User: The target is a Nereida protein of the polyketide cyclase / dehydrase and lipid transport family, or one domain of it: MLSTQEDISAPASFVFARLTDYDNLERLALRRGAKVTRSGQIGVGTTWSAEFRLRGKDRKLKGTLVEYVTDEKLGYEARIKGMEFSFSVELVALSRSRTRMVVSANAKAKTLTARVLLQSFKLARQRAQKRFANRVSDWAETIEDAYSGS

The starting design is a 66-residue minibinder: DDDDEDDELAIEGIIGGAFLPRASEILRKNPNISREDRRELLEAQKEYAEDFIRYLKRLLEKLEEQ

Where do they meet?

Expert: The structures and every effect on binding come from a model's predictions, not from measurements. The binder's first helix lays Ile11, Ile14, Ile15, Ala18 and Phe19 along a helical stretch of the target, from Thr113 to Arg131. Its acidic N-terminal end faces target Arg131 and Arg135. The second helix touches target Thr113 and Leu117 and forms salt bridges with target Arg55, Lys57, Arg59 and Lys81. Each design adds binder mutations to the template, meaning the best design so far.

User: What does Asp1Pro + Phe19Tyr do? Asp1, in a loop, has no lasting contact, while Phe19 rests against target Thr113, Val116 and Leu117, with a backbone hydrogen bond to Ser120.

Expert: This design ranks far lower than the template, and the model cannot place it reliably. The added hydroxyl may be hard to bury in that largely nonpolar patch, though the proline's effect is not separated.

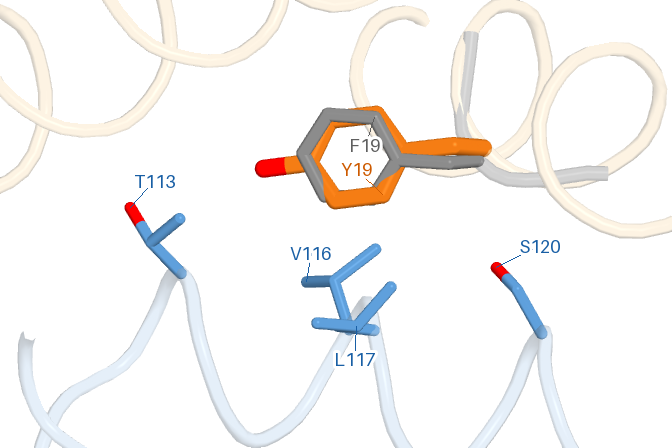
Phe19Tyr is shown with the old side chain gray, the new one orange, and target Thr113, Val116, Leu117 and Ser120 blue. Dashes in these pictures mark polar contacts in a single prediction; a bond that most other predictions lack is treated as absent in the text.

User: And Ile11Leu? Ile11 lies against target Ala124, Arg127, Ala128 and Arg131.

Expert: It scores about level with the template, which stays. Leu11 keeps those contacts except Arg131, and binder Asp51 gains a salt bridge to target Lys57. Either aliphatic shape seems to fit.

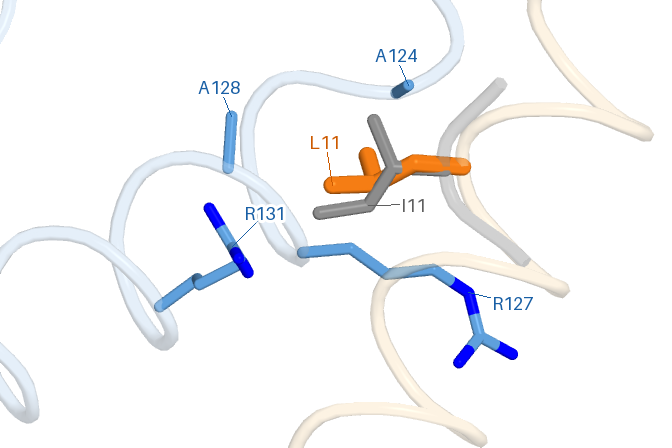
Ile11Leu appears beside target Ala124, Arg127, Ala128 and Arg131.

User: What about Ile15Tyr + Asp51Ile? Ile15 touches target Ser120, Phe121 and Ala124, and Asp51, on the second helix, pairs with target Arg55.

Expert: It comes out behind in the prediction. Tyr15 loses Ala124, Ile51 has no stable partner, and binder Phe19 loses target Thr113 and its hydrogen bond to Ser120. Crowding by the ring, the missing salt bridge, or both could be responsible.

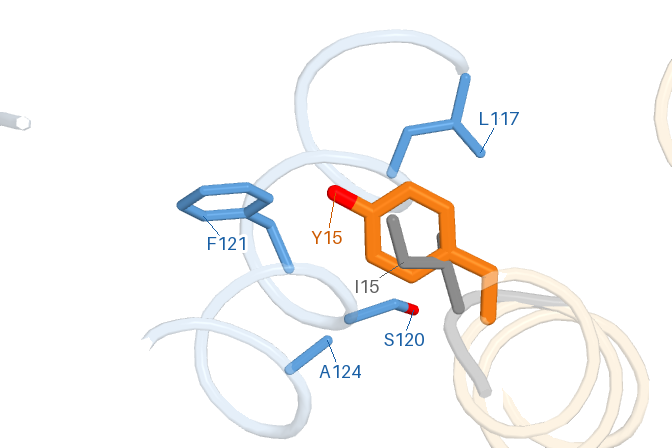
Ile15Tyr is drawn with target Leu117, Ser120, Phe121 and Ala124.

User: How does Glu40His fare? Glu40, on the second helix, leans on target Thr113.

Expert: The ranking is essentially unchanged, so the template keeps Glu40. His40 only grazes Thr113, suggesting that this contact contributes little here.

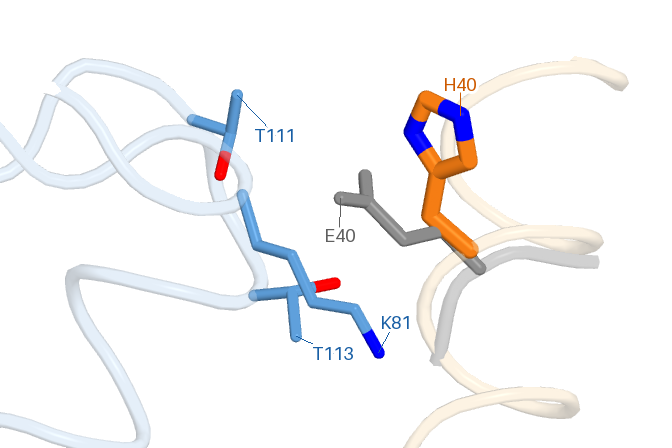
Glu40His is shown near target Lys81, Thr111 and Thr113.

User: And Glu47Asp, further along that helix? Glu47 forms salt bridges with target Lys57, Arg59 and Lys81.

Expert: It ranks about the same and is not kept. The shorter Asp47 reaches Lys57 and Lys81 but not Arg59, and binder Asp51 loses its bridge to target Arg55. A negative charge near this basic cluster may matter more than the exact pairing.

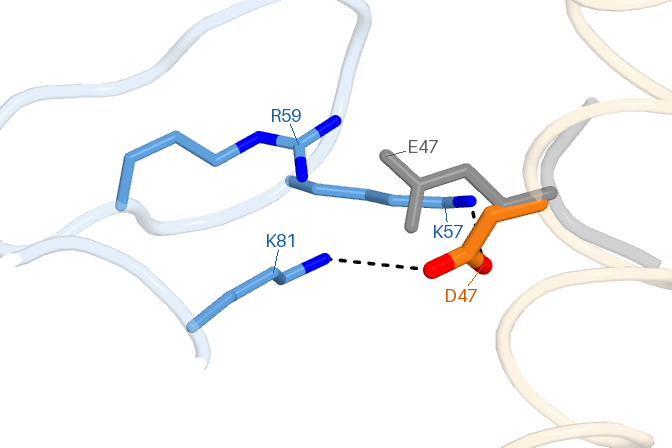
Glu47Asp appears with target Lys57, Arg59 and Lys81.

User: What happens with Glu8Met + Ile14Glu, both on the first helix? Glu8 touches target Arg131, and Ile14 meets target Leu123 and Ala124.

Expert: The prediction is roughly a tie, leaving the template in place. Met8 lies against target Arg55 and Arg131, while Glu14 trades its nonpolar contacts for a salt bridge to target Arg127. Target Arg55 also picks up binder Leu9 but loses its bridge to binder Asp51. Gains and losses may cancel.

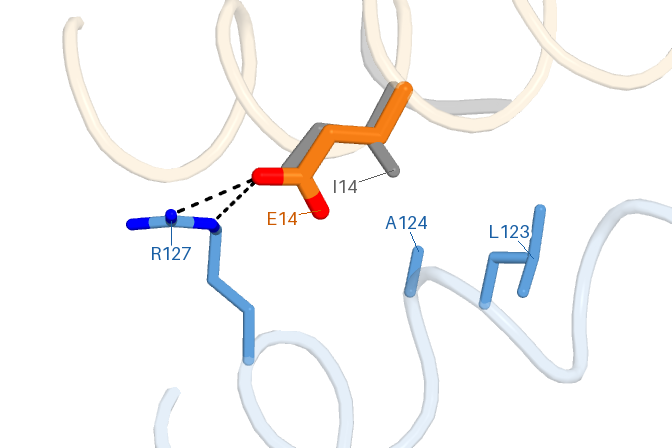
Ile14Glu is drawn beside target Leu123, Ala124 and Arg127.

User: What about Ile15Thr, replacing the isoleucine against target Ser120, Phe121 and Ala124?

Expert: This design scores above the template and replaces it. Thr15 keeps Ser120 and Phe121, binder Ile11 now reaches target Phe121, and binder Ile26 reaches target Leu112, although binder Asp51 loses its bridge to target Arg55. A smaller side chain may let the helices settle together, which would also fit the setback with bulky tyrosine.

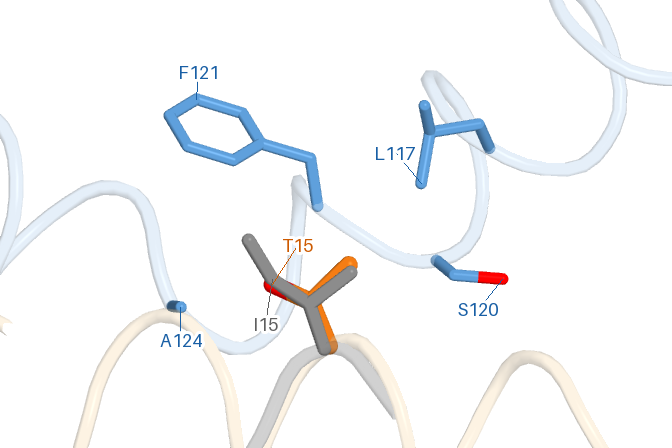
Ile15Thr is shown with target Leu117, Ser120, Phe121 and Ala124.

User: And Glu8Asp + Leu9Ile? In this template, Glu8 forms salt bridges with target Arg55 and Arg131, while Leu9 has no regular contact.

Expert: It ranks higher, and both mutations join the template. Asp8 pairs with target Arg131 and Arg135, and binder Asp4 now rests against Arg131. Ile9 stays off the target. The shorter acid may fit better among the arginines, but neither mutation can be credited alone.

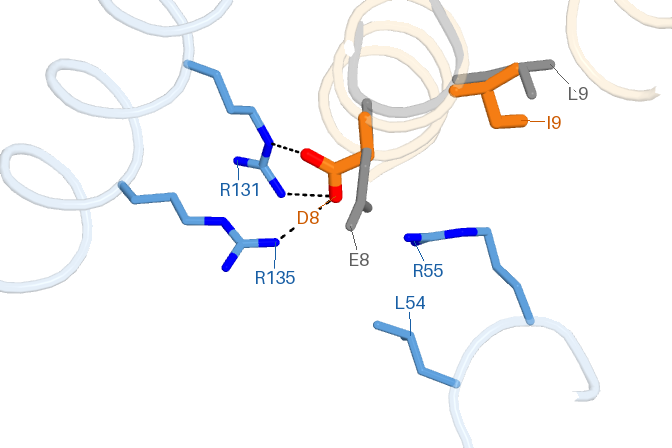
Glu8Asp + Leu9Ile appears with target Leu54, Arg55, Arg131 and Arg135.

User: How about Asp4Trp + Glu40His? Asp4, early in the first helix, has a salt bridge and a backbone hydrogen bond to target Arg131, but sits near the like-charged target Asp138. Glu40 now hydrogen-bonds to target Thr113.

Expert: By the model, this design is less likely to bind. Trp4 keeps the backbone bond and packing but cannot form the salt bridge, and His40 only brushes Thr113. The earlier neutral result for Glu40His points toward Trp4, although this time Glu40 also has a hydrogen bond to lose.

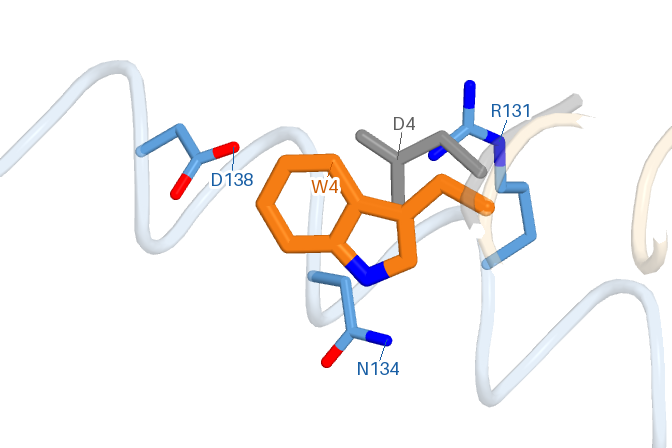
Asp4Trp is drawn near target Arg131, Asn134 and Asp138.

User: What does Ile14Met + Ile26Lys do? Ile14 touches target Leu123, Ala124 and Arg127, and Ile26, late in the first helix, touches target Leu112.

Expert: It scores far below the template, with no dependable bound arrangement. A charge beside nonpolar Leu112 is a plausible cause, though flexible methionine may also fit poorly.

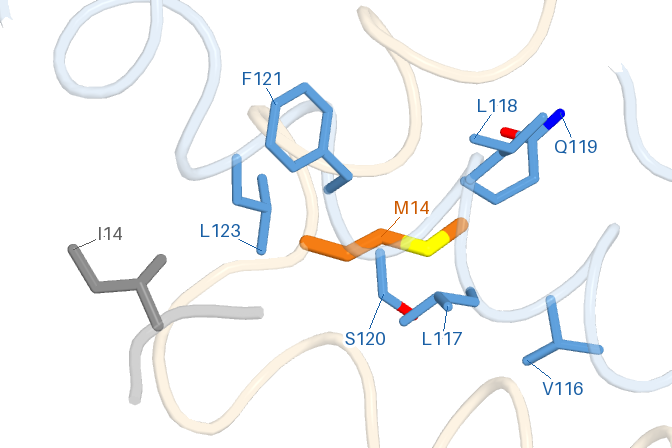
Ile14Met is overlaid on the template's pose, with target Val116 through Phe121 and Leu123.

User: And Asp4Glu, lengthening the acid that pairs with target Arg131?

Expert: It comes out about even, so Asp4 stays. Glu4 makes the same contacts with Arg131 and remains close to target Asp138. Either acid appears to serve.

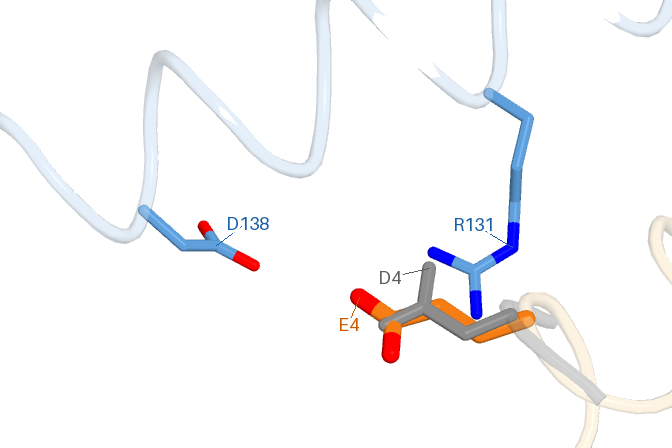
Asp4Glu is shown with target Arg131 and Asp138.

User: What about Arg22Asn + Glu50Asn? Arg22, on the first helix, lies against target Val116, and Glu50, on the second, pairs with target Lys57.

Expert: This design falls far behind in the prediction, and its position on the target is uncertain. Asparagine lacks both arginine's long aliphatic stem and glutamate's charge, so either loss could matter.

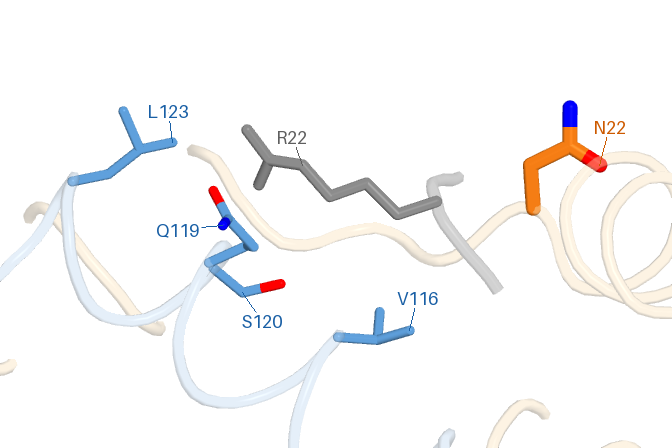
Arg22Asn is laid onto the template's pose beside target Val116, Gln119, Ser120 and Leu123.

User: And Arg22Val + Ala44Leu? Arg22 covers target Val116, while Ala44, on the second helix, just skims target Thr113.

Expert: It ranks far lower, again without a trustworthy placement. Valine may be too short to replace arginine's packing, or leucine too large for alanine's space. Both designs that shorten Arg22 fare badly, but neither isolates it.

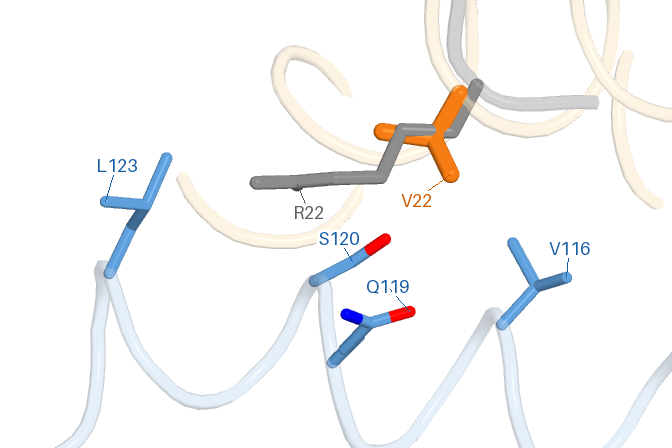
Arg22Val appears with target Val116, Gln119, Ser120 and Leu123.

User: How does Asp7Glu + Tyr48Ala fare? Asp7, on the first helix, hardly reaches target Arg131, and Tyr48, on the second, touches target Leu117.

Expert: It comes out ahead in the prediction and becomes the template. Glu7 lies along target Arg127 and Arg131, forming a salt bridge with Arg127. Ala48 has no steady contact, while binder Glu40 gains packing and a hydrogen bond with target Thr111. The longer acid's reach may help, as may room freed by removing the ring, but their contributions are not separated.

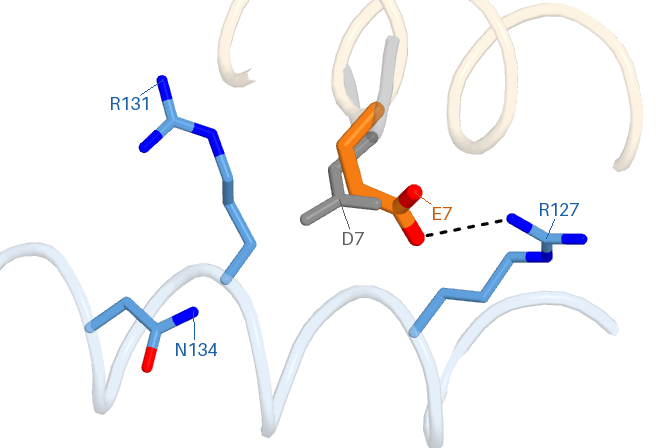
Asp7Glu is drawn with target Arg127, Arg131 and Asn134.

User: What about Asp8Asn? Asp8 now forms salt bridges with target Arg55, Arg131 and Arg135.

Expert: The design scores below the template. Asn8 merely touches Arg131. Binder Asp4 picks up a bridge to target Arg135, and binder Glu40 loses its packing against target Thr111. Since the side chain's size hardly changes, lost charge is the likely cause. The earlier tie with uncharged Met8 involves a second mutation and a template without these bridges.

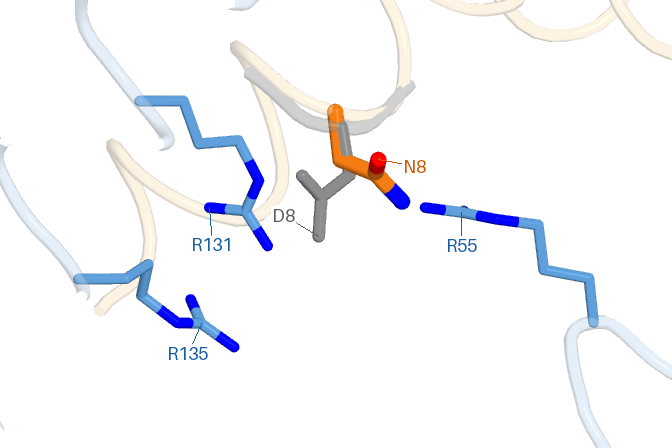
Asp8Asn is shown among target Arg55, Arg131 and Arg135.

User: And Glu12Pro? Glu12, within the first helix, pairs with target Arg55.

Expert: The model finds it far less likely to bind and gives no reliable complex. Proline removes the charge and cannot donate a helical backbone hydrogen bond, so it probably distorts the main contact helix.

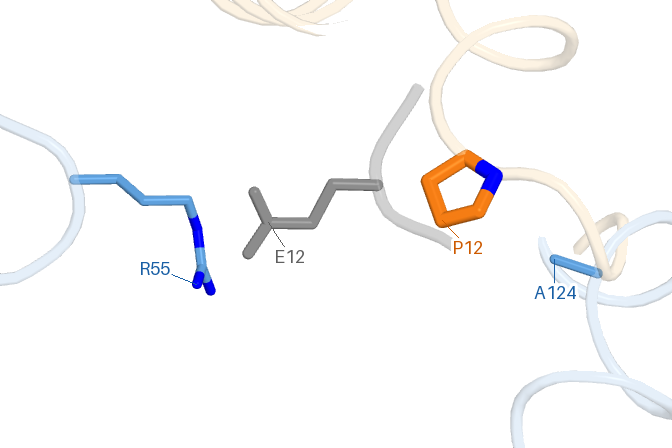
Glu12Pro is superimposed on the template's pose near target Arg55 and Ala124.

User: What does Asp8Gly + Ala18Asp do? Asp8 pairs with target Arg55, Arg131 and Arg135, and Ala18 nestles against target Ser120 and Leu123.

Expert: It ranks far lower, and the model cannot settle where it sits. Glycine removes the acid and may loosen the helix, while Asp18 would put a charge into a snug, partly nonpolar spot. Either could account for the drop.

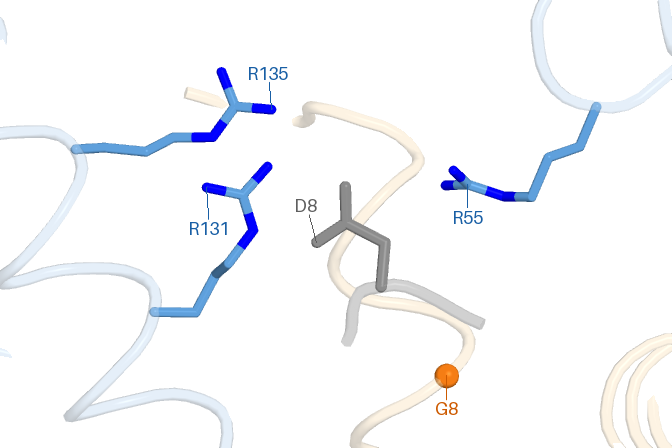
Asp8Gly is overlaid on the template's pose with target Arg55, Arg131 and Arg135.

User: Which design is best overall?

Expert: The one carrying Asp7Glu + Glu8Asp + Leu9Ile + Ile15Thr + Tyr48Ala. It ranks far higher than the start, with a confidently predicted interface, and its sequence is: DDDDEDEDIAIEGITGGAFLPRASEILRKNPNISREDRRELLEAQKEAAEDFIRYLKRLLEKLEEQ

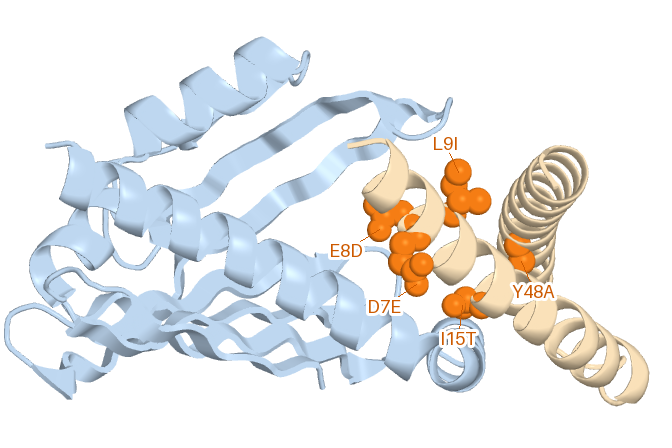
The whole final complex shows the target in pale blue and the binder in pale orange, with side chains that differ from the start as orange spheres.

User: What does this target want from a binder?

Expert: The predictions favor an unbroken helix with an acidic end and a compact, mostly nonpolar face. Binder Asp4, Glu7, Asp8 and Glu12 meet the target's cluster of Arg55, Arg127, Arg131 and Arg135. The evidence for charge is clearest at position 8, while position 4 accepts either acid.

Along the binder's face, they favor isoleucine or leucine at 11 and threonine over isoleucine at 15. Ile14, Ala18, Phe19, Arg22 and Ile26 cover the target from Leu112 to Arg127 and look worth keeping, though that evidence comes from paired mutations. On the second helix, Glu40 and Leu41 sit by target Thr113, and acids at 47 and 50 face target Lys57, with some latitude at 40 and 47.

The predictions argue against proline inside the first helix and against neutralizing Asp8. More tentatively, they disfavor bulk at binder positions 4, 15 and 44, charge at 18 and 26, a hydroxyl on Phe19, and a short side chain at 22.